# Minibinder variants against the CAMTA2 IPT/TIG domain

The target is the IPT/TIG domain of human calmodulin-binding transcription activator 2 (CAMTA2).

Target sequence: DFSPEWSYPEGGVKVLITGPWTEAAEHYSCVFDHIAVPASLVQPGVLRCYCPAHEVGLVSLQVAGREGPLSASVLFEYR

Starting minibinder: QTAEEEIDENFSEEDDDNVSEEDVAAFLRLLKKEGGENSSVGQSAKSLLETYRNTAKKEISFKQWLKNFYKAFMQ

Computed backbone of the complex, before any changes:
């Protein structure tokens, strides 16, 4: 799961993602459609990333690691 | 009352095995109010507990884990 579920188009909003994230050396990223931004492991189970700027609409959001996707995609909204 | 105060008042450092989903849900309601304009909260009480149990349970108490989550959300 993740919070918040939306941002304004300028982006830069902090996004927290809960999940099985336990490996500090994994080089986690958040992928918004095709735009990857770095994610930090703030504690076991919680990643933080900052969403990119994007036009209004729905995008996919997915966690990825060094070798590719680590989660299913979910919907994130720009309003 | 702040969501941080709710954590201090309703969760124990010592009894992680019997954390009430109702208490976590109450924390989440306060967090949503406290978070401001674009502060939707997608996590549920059940999902937070499940995440803790699968990742951090051996390392820290749920009370401390939830405080860290609060700080990450608010900073």
């Amino acid at each position: 799961d993740f919070s918040p579920e939306w941002s304004y188009p300028e982006g830069g909003v902090k996004v927290l993602i809960t999940g099985p994230w336990t490996e500090a050396a994994e080089h986690y990223s958040c992928v918004f459609d095709h735009i990857a931004v770095p994610a930090s492991l703030v504690q076991p189970g919680v990643l933080r990333c900052y969403c990119p700027a994007h036009e209004v609409g729905l995008v996919s959001l997915q966690v990825a690691g060094r070798e590719g996707p680590l989660s299913a995609s979910v919907l994130f909204e720009y309003r | 009352q702040t969501a941080e105060e709710e954590i201090d008042e309703n969760f124990s450092e010592e009894d992680d095995d019997n954390v009430s989903e109702e208490d976590v849900a109450a924390f989440l309601r306060l967090l949503k109010k406290e978070g401001g304009e674009n502060s939707s909260v997608g996590q549920s009480a059940k999902s937070l507990l499940e995440t803790y149990r699968n990742t951090a349970k051996k390392e820290i108490s749920f009370k401390q884990w939830l405080k860290n989550f609060y700080k990450a959300f608010m900073q």

All structures and changes in binding are computational predictions, and none has been checked by experiment.

## Variant 1

Binder Glu6 to Val, Ser40 to Ala, Ile60 to Met and Phe73 to Ala together rank slightly better than the start and become the current lead. Ser40 hydrogen-bonds to the backbone of target Glu5, whereas Ala40 lies against target Lys14 and Leu16 and bonds through its backbone to target Ser3. Ala73 keeps a backbone bond to target Lys14 but loses the ring's contact with Leu16. Val6 makes no lasting contact and Met60 only grazes the target. The small gain cannot be assigned to one edit.

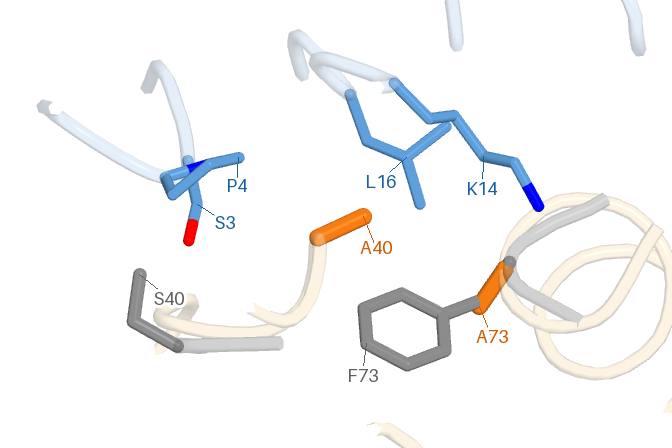
Ser40 to Ala and Phe73 to Ala near target Ser3, Lys14 and Leu16, with the old binder overlaid on the new pose (old side chains gray, new orange, target residues blue). Each close-up shows one of several predicted models, with close polar atoms joined by dashes; only those that persist from model to model count as bonds in the text.

## Variant 2

With binder Gly42 to Asn, Thr55 to Trp, Trp65 to Thr and Ala73 to Leu, computed binding goes down, and the current lead stays. Trp65, in helix 4, rests on target Gln43 and Val46, while the smaller Thr65 hardly reaches Gln43. Binder positions 55 and 65 both lose hydrogen bonds to the backbone of target Pro44. These losses may outweigh new contacts, including Asn42 with target Glu5 and Leu73 with target Leu16.

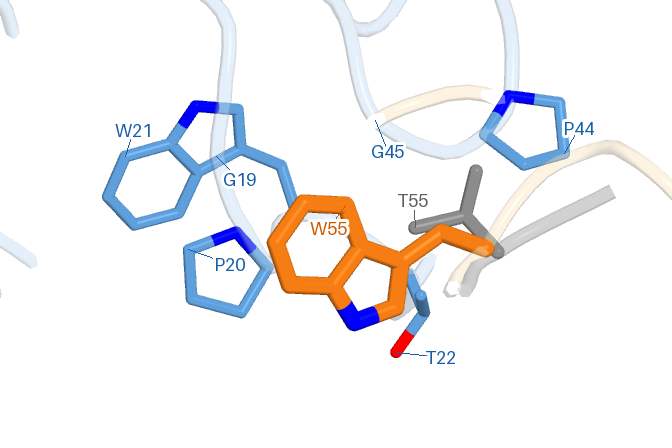
Thr55 to Trp beside target Gly19, Pro20, Thr22, Pro44 and Gly45.

## Variant 3

Binder Gln43 to Asn is predicted to be neutral and is not kept. In this loop, glutamine contacts target Thr18 and hydrogen-bonds to the backbone of target Leu16. The shorter amide bonds to target Asp1 and Thr18 instead, apparently an even exchange.

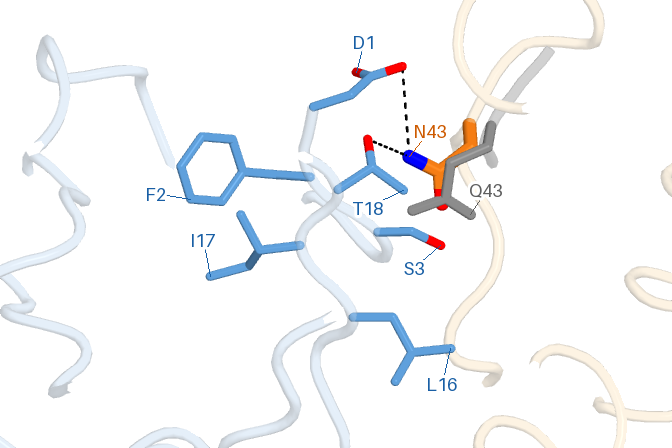
Binder Gln43 to Asn near target Asp1, Leu16 and Thr18.

## Variant 4

Changing binder Gln43 to Tyr leaves predicted affinity about level, so the current lead stands. Tyrosine reproduces glutamine's contacts with target Leu16 and Thr18, which suggests that the ring finds little extra surface to use.

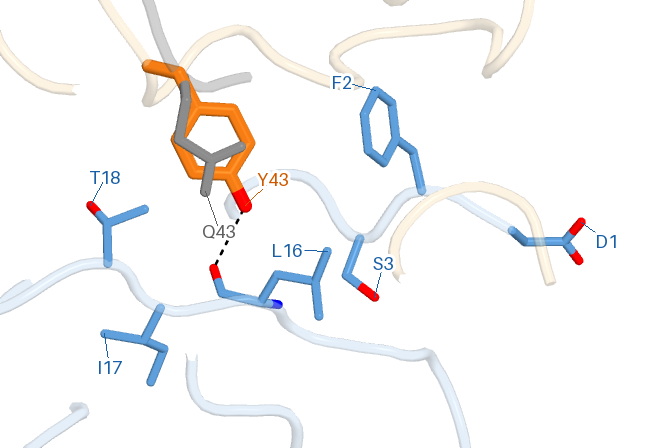
Binder Gln43 to Tyr near target Leu16 and Thr18.

## Variant 5

Binder Gly42 to Ile is predicted to be beneficial and joins the current lead. Gly42, in the binder's strand, makes a backbone hydrogen bond to target Ser3. Ile42 instead contacts target Glu5 and pairs backbone to backbone with target Leu16, while binder Asn38 pairs with target Lys14. Beta-branched residues favor extended conformations, so isoleucine plausibly helps this segment align with the target's strand.

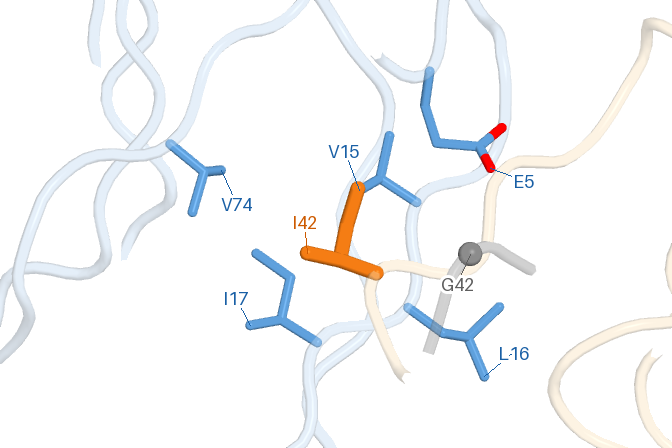
Gly42 to Ile near target Glu5, Val15 and Leu16, with the old binder overlaid on the new pose.

## Variant 6

Binder Ala40 to Leu, Ile42 to Gly, Glu59 to Ile and Ala73 to Phe together rank about the same as the current lead and are dropped. Positions 40 and 42 lose their backbone pairing with the target strand at Lys14 and Leu16. Leu40 and Phe73 both lean on target Leu16, binder Ser39 gains a hydrogen bond to target Glu5, and position 59 stays peripheral. The gains may offset the lost pairing, although the separate effects are unknown.

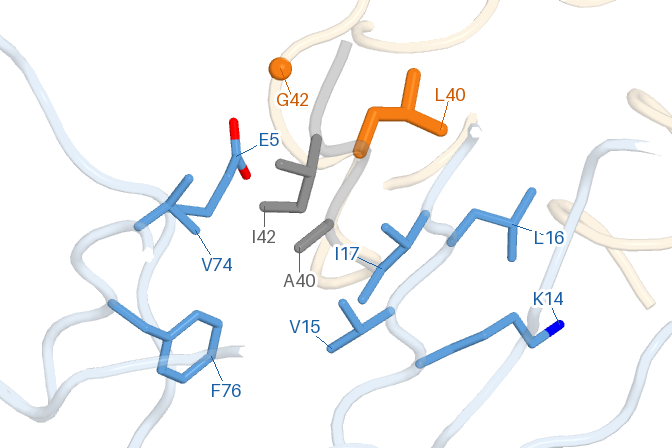
Ala40 to Leu and Ile42 to Gly near target Glu5, Lys14 and Leu16.

## Variant 7

With binder Ala40 to Ile, predicted affinity rises, and this variant becomes the current lead. Ile40 retains alanine's contact with target Glu5 and its backbone pairing with target Lys14 and Leu16. It also reaches target Val13, Val15 and Phe76. Covering this hydrophobic patch while preserving the pairing probably explains the gain.

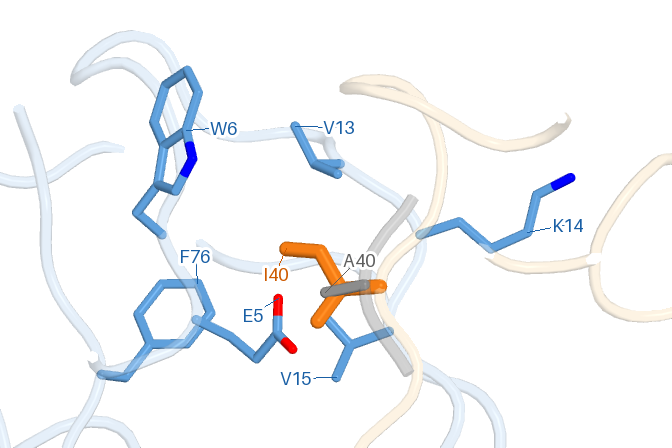
Ala40 to Ile among target Glu5, Val13, Val15 and Phe76.

## Variant 8

Binder Ile40 to Tyr ranks worse, so isoleucine stays. Tyr40 lies against target Leu16 and makes a backbone bond to target Glu5, giving up both the hydrophobic patch and the pairing with target Lys14 and Leu16. The ring seems too bulky for the site that isoleucine fills.

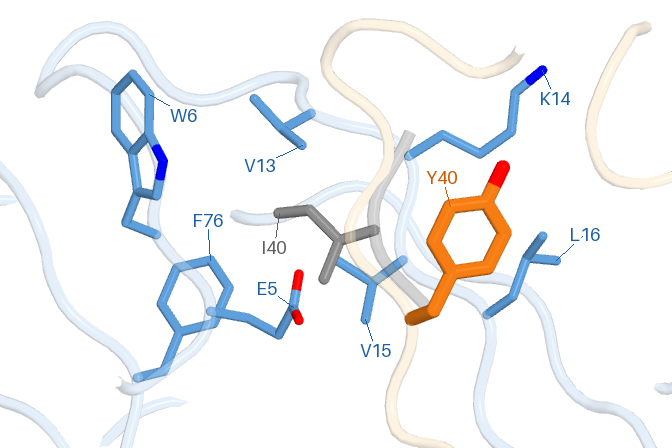
Ile40 to Tyr near target Glu5, Val15, Leu16 and Phe76.

## Variant 9

Binder Ile42 to Glu, Ser44 to Tyr, Ala56 to Ile and Gln75 to Trp are jointly predicted to be strongly deleterious and are discarded. In the current lead, Ile42 now sits against target Val15, Ile17 and Leu61 and pairs with the backbone of target Leu16 and Thr18. Binder Ser44 bonds to target Thr18, Ala56 meets target Pro44, and Gln75 brushes target Lys14. The variant cannot be placed reliably on the target, so its contacts are unknown. A charge at hydrophobic position 42 is one plausible cause.

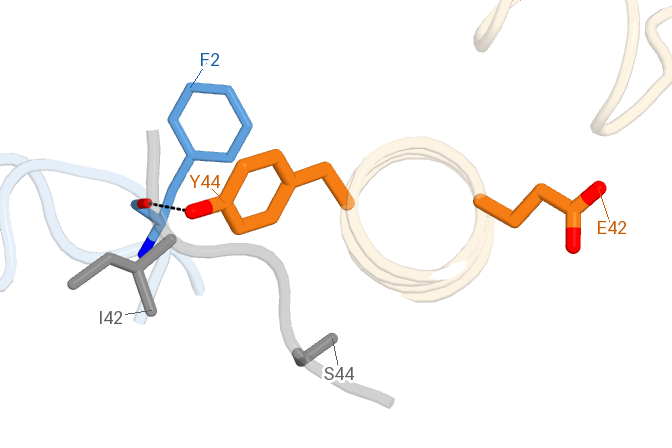
Ile42 to Glu and Ser44 to Tyr with target Phe2, the old binder overlaid on the new pose.

## Variant 10

For binder Asn38 to Ser, Ile42 to Gly, Glu59 to Lys and Ala73 to Phe, predicted affinity falls, and the current lead is retained. Positions 38 and 59 remain marginal, and Phe73 contacts target Lys14 and Leu16, as Ala73 now does. Gly42 has a backbone bond to target Thr18 but loses the contacts with target Val15, Ile17 and Leu61. This is the likeliest cost, though it is not isolated. In variant 6, where glycine is part of a neutral set, the replaced Ile42 does not yet have those contacts.

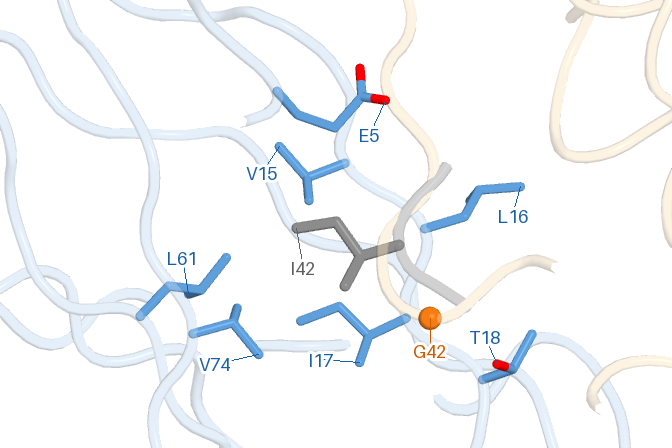
Ile42 to Gly near target Val15, Ile17, Thr18 and Leu61.

## Variant 11

Reverting binder Met60 to Ile has little effect on computed binding, and methionine is kept. Methionine skims target Gln43 and Pro44, and isoleucine only the former, consistent with a loop position that contributes little.

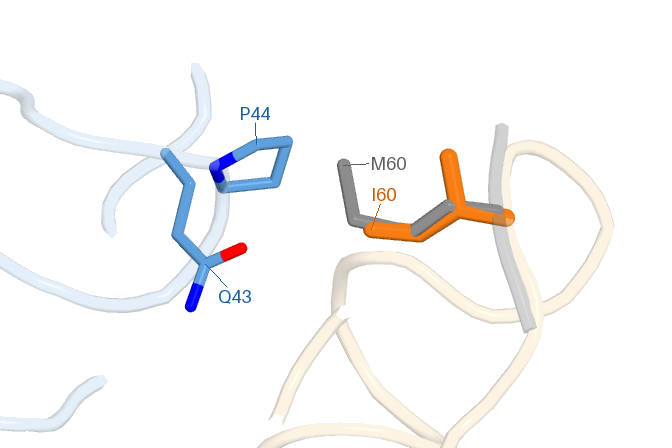
Met60 to Ile beside target Gln43 and Pro44.

## Variant 12

Binder Gln43 to Ala ranks about level with the current lead and is not adopted. Both residues make only glancing contact with target Thr18, so the amide appears dispensable.

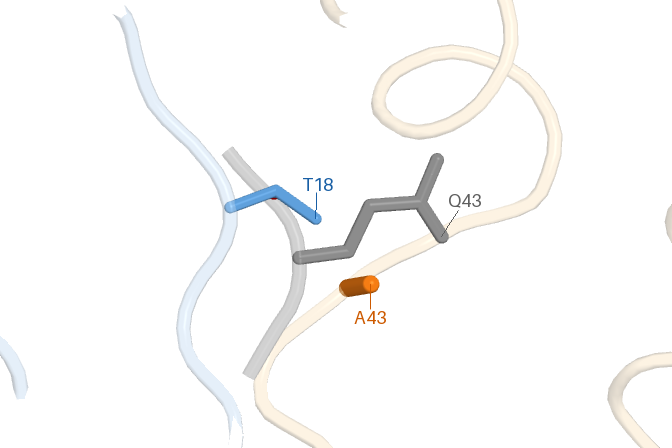
Binder Gln43 to Ala beside target Thr18.

## Variant 13

Binder Glu37 to Ile is predicted to be deleterious, and glutamate remains. Glu37 rests on target Trp6, and Ile37 touches both Trp6 and Tyr8, so the local contacts do not explain the decline. Elsewhere, binder Ser39 loses contact with target Lys14 and Ile42 with target Ile17, which may mean that the loop edit disturbs the adjoining strand.

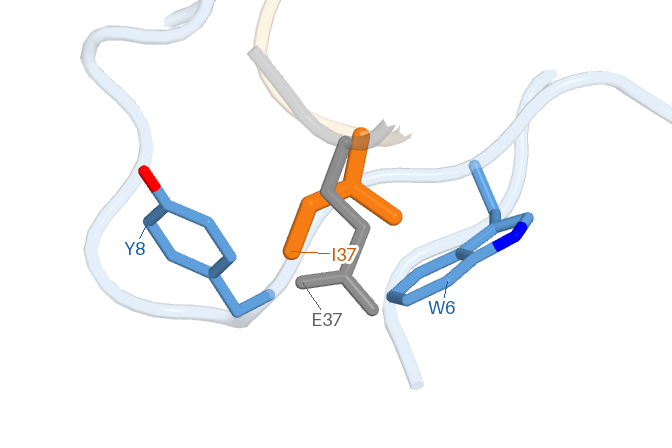
Glu37 to Ile beside target Trp6 and Tyr8.

## Variant 14

With binder Trp65 to Val, computed binding goes down sharply, and the edit is rejected. Trp65 covers target Gln43 and Val46 and hydrogen-bonds to the backbone of target Pro44. Valine has neither the broad ring nor its NH donor, and no dependable bound arrangement emerges. This single edit points to Trp65 as an anchor, in agreement with variant 2.

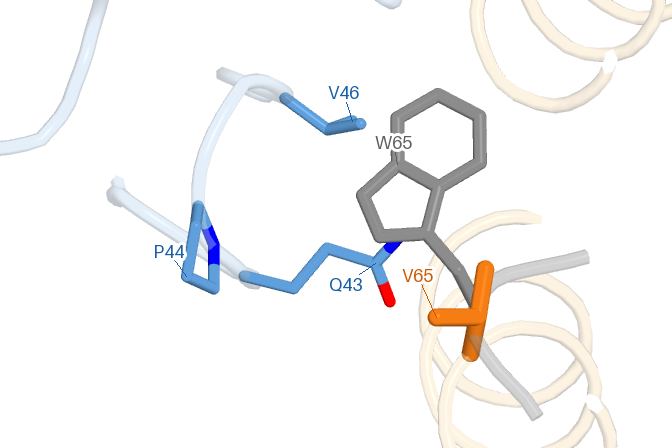
Trp65 to Val with target Gln43, Pro44 and Val46.

## Variant 15

Binder Gln43 to Ser is predicted to be neutral, leaving the current lead in place. Serine turns a faint contact with target Thr18 into packing and a hydrogen bond. Such a bond may do little more than replace one to water.

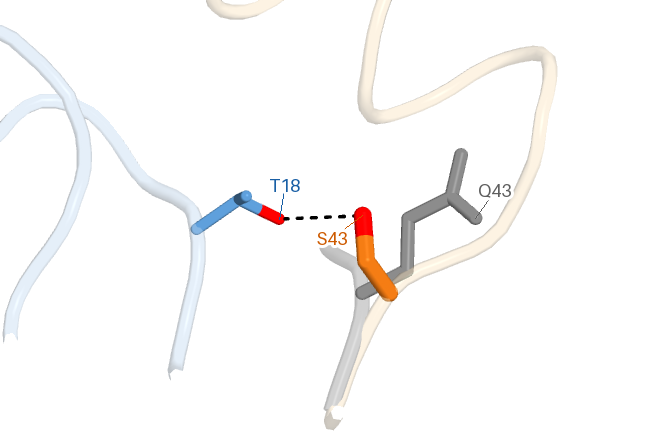
Binder Gln43 to Ser beside target Thr18.

## Variant 16

Binder Ile40 to Asn leaves predicted affinity essentially unchanged and is not carried forward. Asn40 loses contact with target Val13 and Phe76 but still touches Glu5 and Val15 and pairs with Leu16. Its amide hydrogen-bonds to the backbone of target Trp6 and Lys14, which may compensate for the reduced hydrophobic contact.

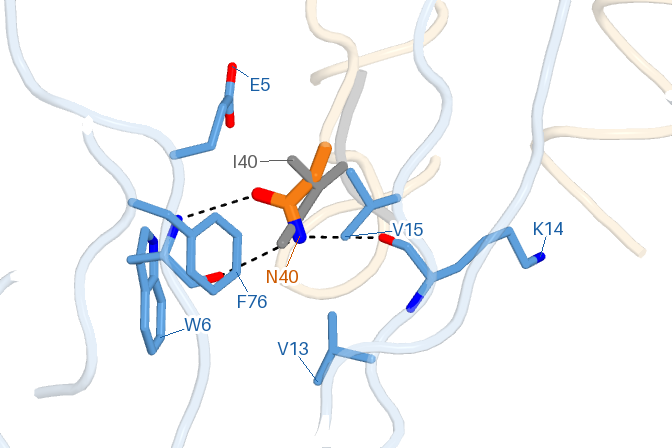
Ile40 to Asn among target Glu5, Trp6, Lys14 and Val15.

## Final design and target preferences

Variant 7 is the best design overall, ranking far better than the start with a confidently predicted interface. It carries binder Glu6 to Val, Ser40 to Ile, Gly42 to Ile, Ile60 to Met and Phe73 to Ala.

Final sequence: QTAEEVIDENFSEEDDDNVSEEDVAAFLRLLKKEGGENSIVIQSAKSLLETYRNTAKKEMSFKQWLKNFYKAAMQ

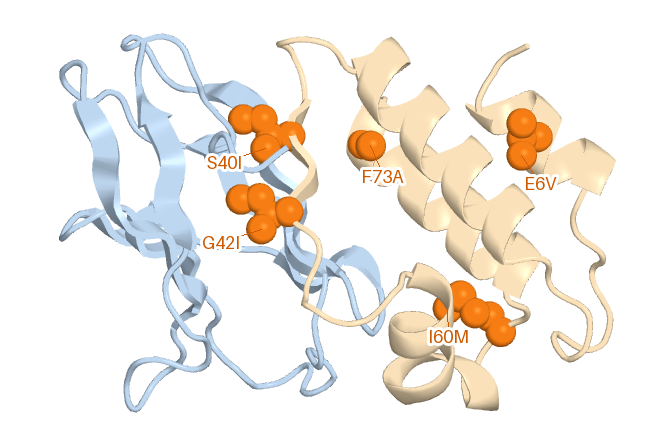
The final complex, with the target pale blue, the binder pale orange and side chains that differ from the start as orange spheres.

The predictions favor a binder strand that pairs with the backbone of target Lys14, Leu16 and Thr18. Isoleucine suits binder position 42, against target Val15, Ile17 and Leu61. Binder position 40 favors a medium-sized side chain that preserves the pairing, either isoleucine on target Val13, Val15 and Phe76 or asparagine bonding to the nearby backbone.

The other predicted anchor is binder Trp65, whose large ring and hydrogen-bond donor suit target Gln43, Pro44 and Val46. Binder Thr55, Asn68 and Phe69 contact the same region, although none is tested alone. Binder positions 43 and 60 tolerate every single edit tried.

The predictions disfavor a small residue at binder position 65, tyrosine at 40 and isoleucine at 37. Glycine or glutamate at 42 also appears unfavorable once that site is packed, though this evidence comes from combined edits.